Antibody edits against a Microviridae nonstructural protein

The target is a nonstructural protein from Microviridae sp., possibly just one domain of it.

Target sequence: MQKVICSVRDITANVYSNPFTSQNVQTAMRDFAHACRDEASQLFKNPEDFQLFQLGTFDDDLGVIVGSEPKLVANATQFSLSKGE

Starting antibody Fv, heavy and light chains: VH: DVQLQESGPSLVKPSQTLSLTCSVTGDSDEDDFWSWIRKFPGNRLEYMGYVEYDEETYYNPSLKSRISITRDTSKNQYYLDLNSVTTEDTATYYCANFQLEYWGQGTLVTVSA VL: DIVLTQSPATLSVTPGNSVSLSCRASQSIYTSLHWYQQKSHESPRLLIKYDSDRASGIPSRFRGRGRGTRFRLSINSVETEDFGMYFCQQSNVRPATFGGGTKLEIK

The site combines a helical face, including target R30, H34 and R37, with the stretch from K71 to F79. Numbering is sequential along each chain, and residues without a chain label belong to the target. All structures and outcomes here come from computer prediction, not experiment. Each round edits the parent, meaning the best design so far, and is judged against it.

1. Heavy-chain F98 rests against target M29, Q78 and F79, and heavy-chain Q99 hydrogen-bonds to the V73 backbone. What is the expected affinity change for heavy-chain F98W/Q99K? A large decrease. The complex cannot be modelled reliably, so the new contacts are unknown. A bulkier ring or an added charge may fit poorly here.

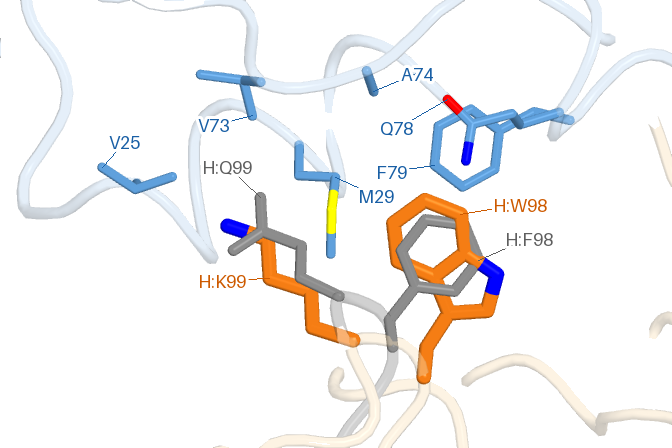
Heavy-chain F98W/Q99K near target M29, V73, Q78 and F79, with old side chains gray, new ones orange and target residues blue. Only one of the repeated predictions is pictured each time, with dashes for its possible hydrogen bonds; the text counts only contacts that most of the models share.

2. Heavy-chain D54 hydrogen-bonds to target H34 and forms a salt bridge with R37, while heavy-chain Q99 bonds to the V73 backbone. How does heavy-chain D54W/Q99F change binding? It is predicted to erode it. Again no dependable pose emerges. Both edits put large aromatic rings where polar groups made bonds, and either could be responsible.

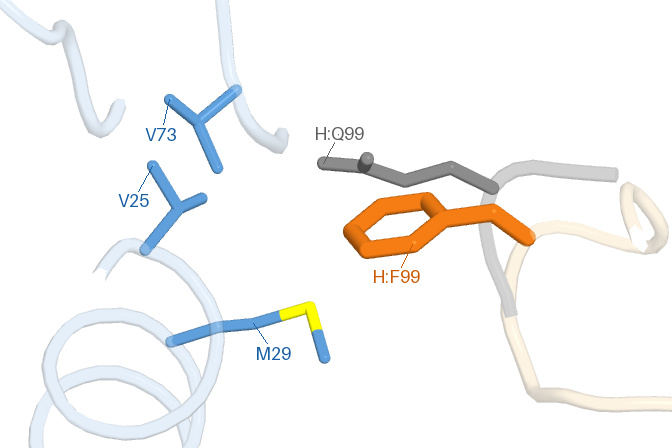
Heavy-chain Q99F with target V25, M29 and V73.

3. Heavy-chain F98 and light-chain R94 both touch target Q78 and F79. The former also reaches M29, and the latter bonds to the F79 backbone. What is the expected binding outcome of heavy-chain F98P with light-chain R94P? Probably greatly diminished binding. The antibody's placement becomes uncertain. Prolines would remove much of this packing and could distort both loops.

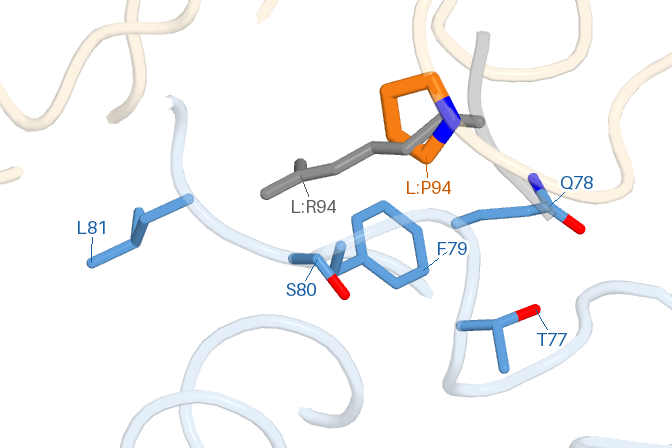
Light-chain R94P beside target T77 through L81.

4. Heavy-chain D31 touches target Q26, hydrogen-bonds to T27 and forms a salt bridge with R30. Heavy-chain Y53 lies against R30 and bonds to H34. Does binding survive heavy-chain D31G/Y53Q intact? Yes, it is predicted to stay about the same, and the parent is kept. The glycine makes no lasting contact, the glutamine bonds to R30, and heavy-chain D54 loses its bridge to R37. The new bond may compensate, but the contacts do not fully explain the tolerance.

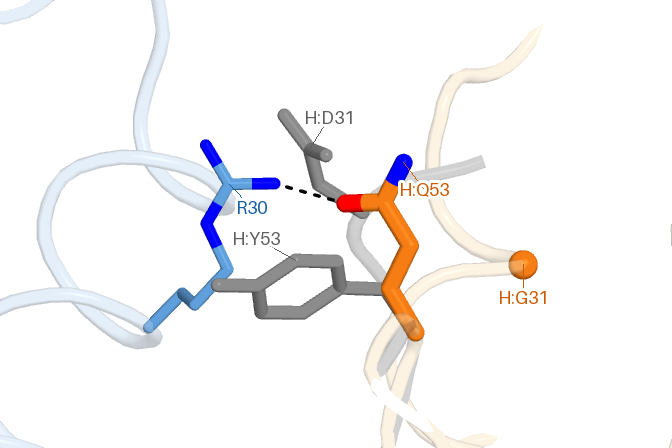
Heavy-chain D31G/Y53Q near target R30, with the old binder superimposed on the new pose.

5. Heavy-chain D54 bonds to target H34 and R37, while light-chain S91 only grazes N75 and Q78. Does heavy-chain D54L with light-chain S91I enhance binding? No, predicted binding is essentially unaltered, so the parent stays. The leucine has no stable contact, and the isoleucine settles against Q78. Either the aspartate's bonds matter little or the new packing offsets their loss.

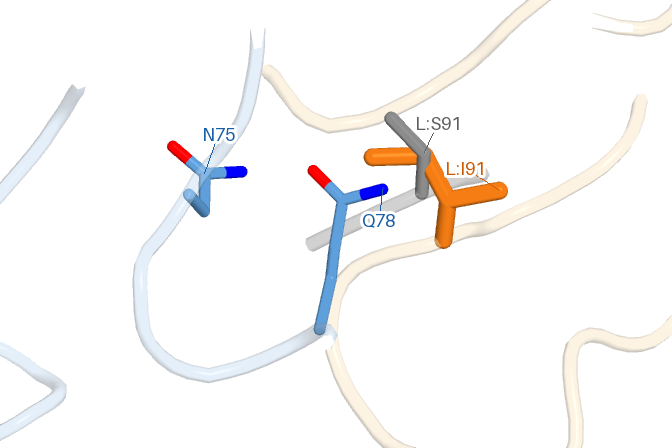
Light-chain S91I with target N75 and Q78.

6. Heavy-chain E56 brushes target R37, and light-chain Y30 has no consistent target contact. What is the expected affinity change for heavy-chain E56N with light-chain Y30R? A large increase, and this becomes the parent. The asparagine still only brushes R37, but the arginine hydrogen-bonds to N75 and the E48 backbone. A long, positive side chain plausibly suits this spot beside an acidic residue, though the two edits are not tested separately.

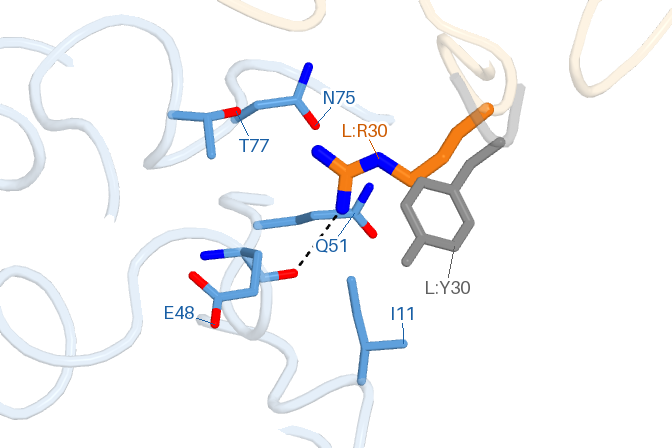
Light-chain Y30R with target E48, Q51 and N75.

7. Light-chain S32 hydrogen-bonds to target N75. How does light-chain S32Y change binding? It is predicted to boost it, and the edit carries forward. The tyrosine lies against L72 and N75 and bonds to Q51, probably helping by spanning a gap that serine cannot. Nearby, light-chain R30 gives up its N75 bond and leans on E48, light-chain Y50 switches its bond from the V73 backbone to N75, and heavy-chain Q99 gains a bond to Q78.

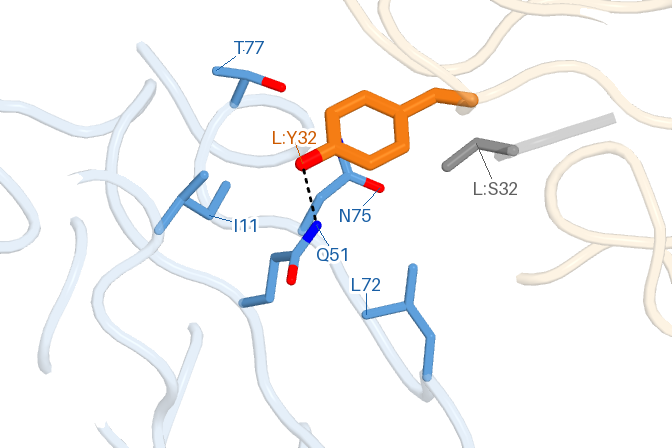
Light-chain S32Y with target Q51, L72 and N75.

8. Heavy-chain D31 engages target Q26, T27 and R30, and heavy-chain F33 sits against R30, A33 and F79. What is the expected binding outcome of heavy-chain D31Y/F33W? Probably diminished binding. The tyrosine finds no steady partner, and the tryptophan keeps A33 and F79 but loses R30. Heavy-chain D29 and D32 also lose contacts with N24 and Q26, respectively. Since round 4 tolerates losing the aspartate, added bulk displacing the loop is a plausible cause.

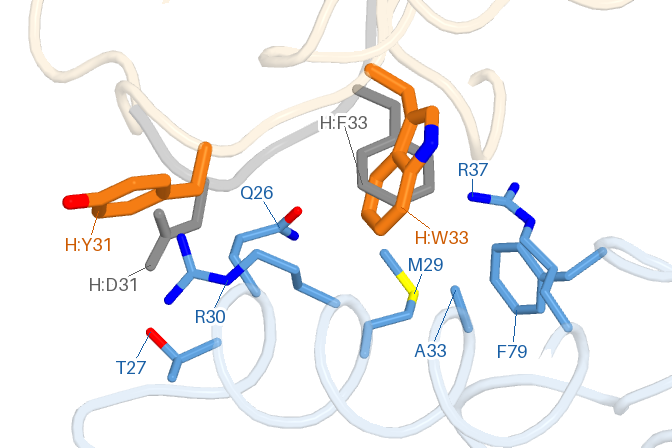
Heavy-chain D31Y/F33W near target Q26, T27, R30, A33 and F79.

9. Light-chain Y32 bonds to target Q51 and touches L72 and N75. Does binding survive light-chain Y32F intact? No, it is predicted to weaken sharply. The phenylalanine keeps only N75. Elsewhere, heavy-chain D31 and light-chain Y50 lose some packing, although heavy-chain D54 gains a bond to H34. Only a hydroxyl has been removed, which suggests that the ring needs its bond to Q51 to be useful in these polar surroundings.

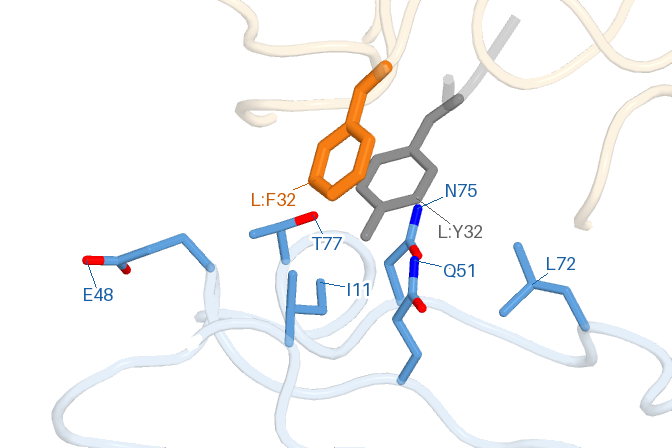
Light-chain Y32F with target Q51, L72 and N75.

10. Light-chain S91 now touches target Q78 and bonds through its backbone to N75. Light-chain R94 lies along Q78 and F79 and bonds to the S80 backbone. Does light-chain S91R/R94L enhance binding? Yes, the prediction improves, making this the parent. The new arginine keeps just the backbone bond, while the leucine covers Q78, F79 and S80. Heavy-chain Y50 gains a bond to the S80 backbone and heavy-chain D54 engages H34 and R37, though light-chain Y32 loses L72. Leucine may fit better beside the nonpolar F79, but the credit belongs to the pair.

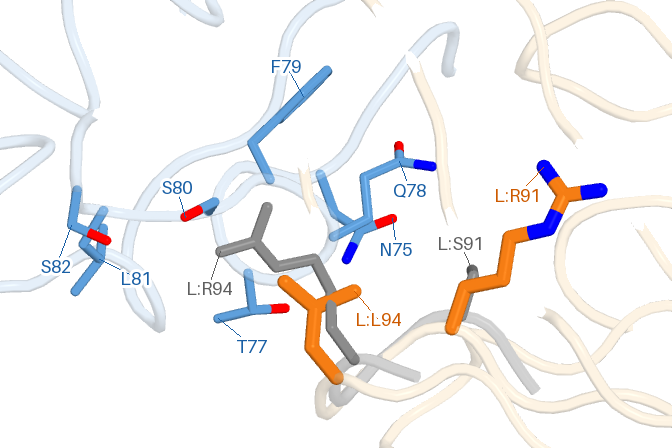
Light-chain S91R/R94L with target N75, Q78, F79 and S80.

11. Light-chain Y50 runs along target L72 through N75 and hydrogen-bonds to N75 and Q78. What is the expected affinity change for light-chain Y50P? A large decrease. Proline merely skims L72. Heavy-chain Y50 trades its S80 bond for one to R37, while heavy-chain D54 and N56 lose contacts with R37. The light-chain tyrosine probably anchors the antibody on this strand, and proline may also bend its loop.

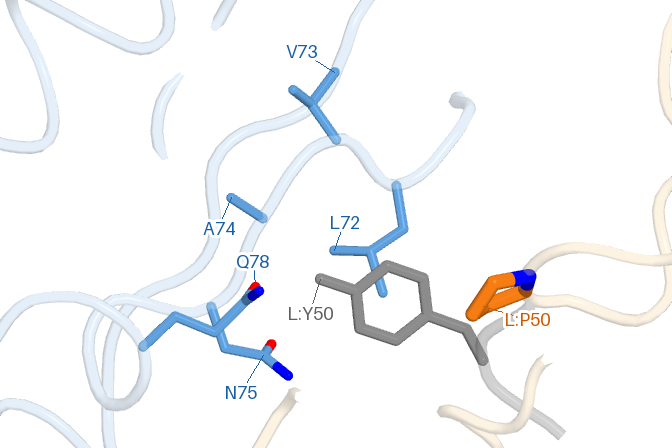
Light-chain Y50P with target L72 through N75 and Q78.

12. In this parent, heavy-chain N56 touches target R37 and K83 and bonds to the G84 backbone. Light-chain R91 bonds through its backbone to N75. How does heavy-chain N56I with light-chain R91S change binding? It is predicted to erode it. The isoleucine hardly reaches R37, and heavy-chain D54 loses its salt bridge. The serine keeps the N75 bond and regains Q78. Losing the asparagine's polar grip is a likely reason, though the arginine may matter too.

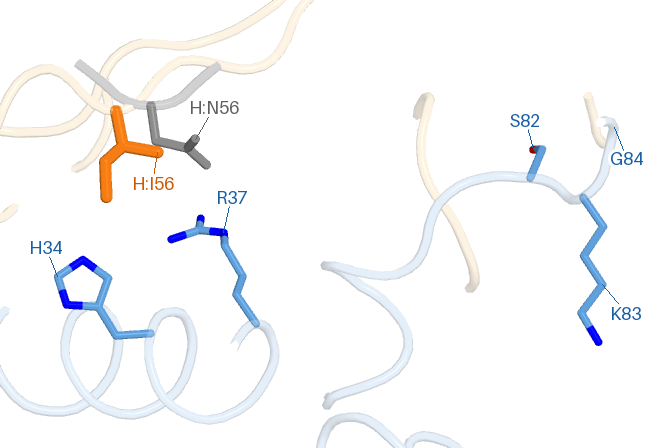
Heavy-chain N56I with target R37, K83 and G84.

13. Heavy-chain Y58 rests on target S80. What is the expected binding outcome of heavy-chain Y58S? Probably diminished binding. The serine falls short of the target, heavy-chain Y50 loses its S80 bond, and heavy-chain N56 lets go of K83 and G84. Light-chain Y32 regains L72, evidently not enough to compensate. The ring at heavy-chain 58 seems to steady the target's tail for its neighbors.

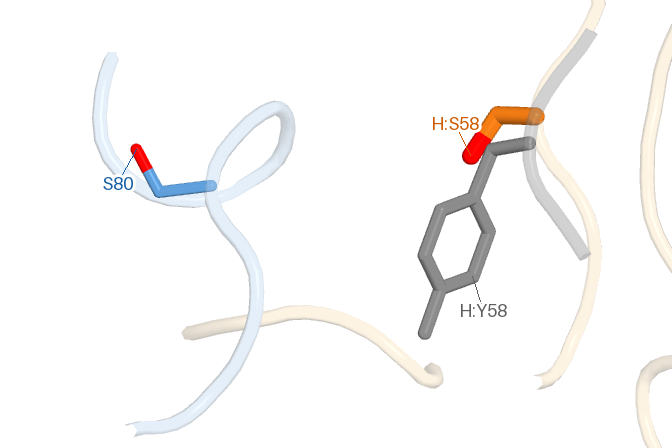
Heavy-chain Y58S with target S80.

14. Heavy-chain D29 bonds to target N24 and touches Q26, and light-chain L94 covers Q78 through S80. Does binding survive heavy-chain D29I with light-chain L94I intact? No, it is predicted to weaken. The light-chain isoleucine extends its contacts to L81 and pairs its backbone with S80 and S82. The heavy-chain isoleucine, however, has no lasting contact, and heavy-chain D31 shifts to N24, shedding contacts with Q26, T27 and R30. Loosening at the helix may outweigh the gains at the tail.

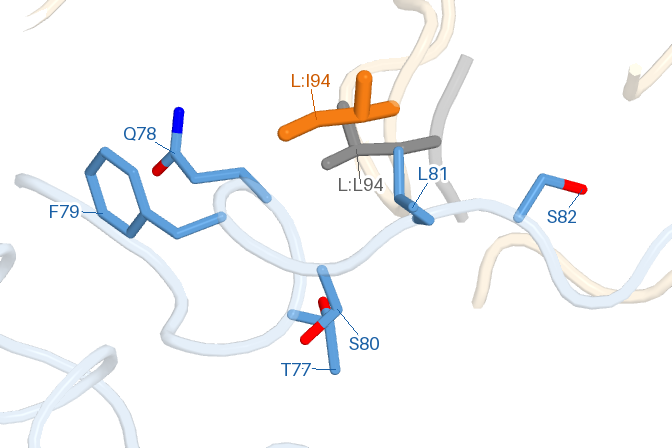
Light-chain L94I beside target T77 through S82.

15. Light-chain D53 is now only in marginal contact with target K71, and light-chain N92 bonds to T77 through both backbone and side chain. Does light-chain D53N/N92S enhance binding? No, predicted binding is about unchanged, and the parent stays. The new asparagine makes no steady contact, and the serine keeps the backbone bond to T77. The lost side-chain contacts appear to contribute little.

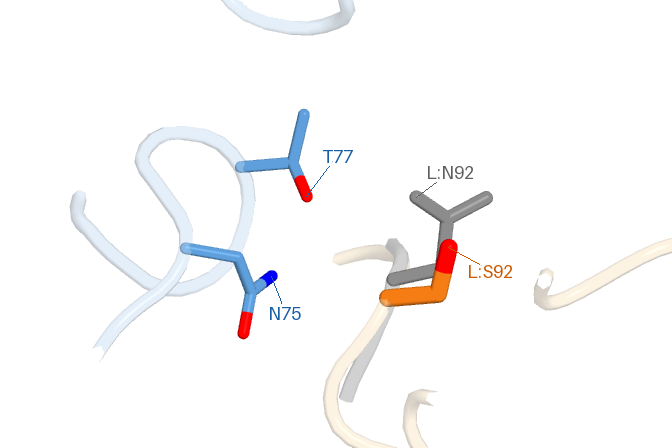
Light-chain N92S with target N75 and T77.

16. Light-chain R91 bonds through its backbone to target N75, and light-chain L94 lies across Q78, F79 and S80. What is the expected affinity change for light-chain R91Y/L94A? A large decrease. The tyrosine touches Q78 but loses the N75 bond, and the alanine only grazes T77, Q78 and S80. Heavy-chain Y50 swaps S80 for R37, and heavy-chain D31 loses some packing. Too little side chain beside F79, too much bulk near Q78, or both could explain the drop.

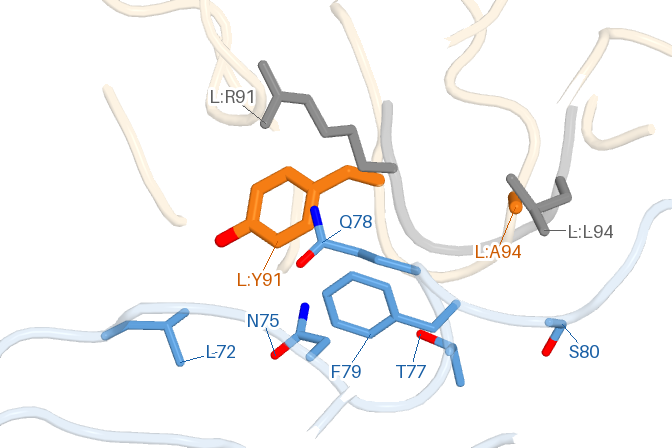
Light-chain R91Y/L94A with target N75, Q78, F79 and S80.

The best design comes from round 10 and carries heavy-chain E56N and light-chain Y30R/S32Y/S91R/R94L. It is predicted to bind far better than the start, with a confidently modelled interface.

Final sequence: VH: DVQLQESGPSLVKPSQTLSLTCSVTGDSDEDDFWSWIRKFPGNRLEYMGYVEYDENTYYNPSLKSRISITRDTSKNQYYLDLNSVTTEDTATYYCANFQLEYWGQGTLVTVSA VL: DIVLTQSPATLSVTPGNSVSLSCRASQSIRTYLHWYQQKSHESPRLLIKYDSDRASGIPSRFRGRGRGTRFRLSINSVETEDFGMYFCQQRNVLPATFGGGTKLEIK

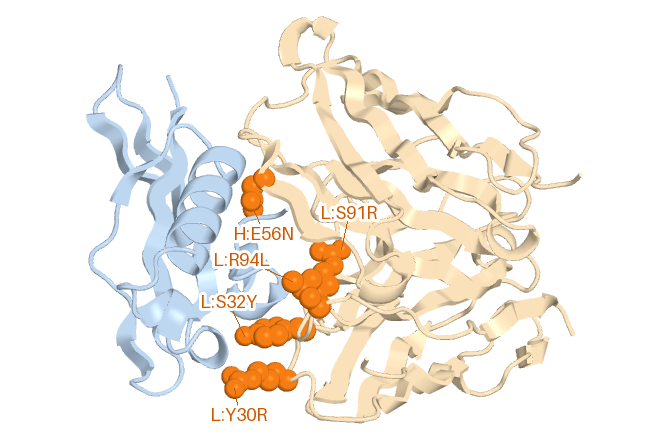
The final complex, with the target pale blue, the binder pale orange and side chains that differ from the start as orange spheres.

The predictions favor tyrosines at light-chain 32, reaching target Q51, at light-chain 50, along the L72 to N75 strand, and at heavy-chain 58, against S80. Single edits support each. Evidence from paired edits is less certain, but favors light-chain R30 beside E48, light-chain L94 over Q78 to S80 together with light-chain R91, and polar heavy-chain N56 near K83 and G84. It also favors keeping heavy-chain F33 and F98 around F79, heavy-chain Q99 at the V73 backbone, and heavy-chain D29 by N24.

The predictions disfavor prolines at these contact positions, removing the light-chain Y32 hydroxyl, shrinking side chains that meet the target's tail, and adding bulk at heavy-chain 31 and 33 or 98 and 99. Heavy-chain 31, 53 and 54 and light-chain 53 and 92 accept some substitutions with little predicted change, so a modelled salt bridge or hydrogen bond is not in itself a sign that a side chain is needed.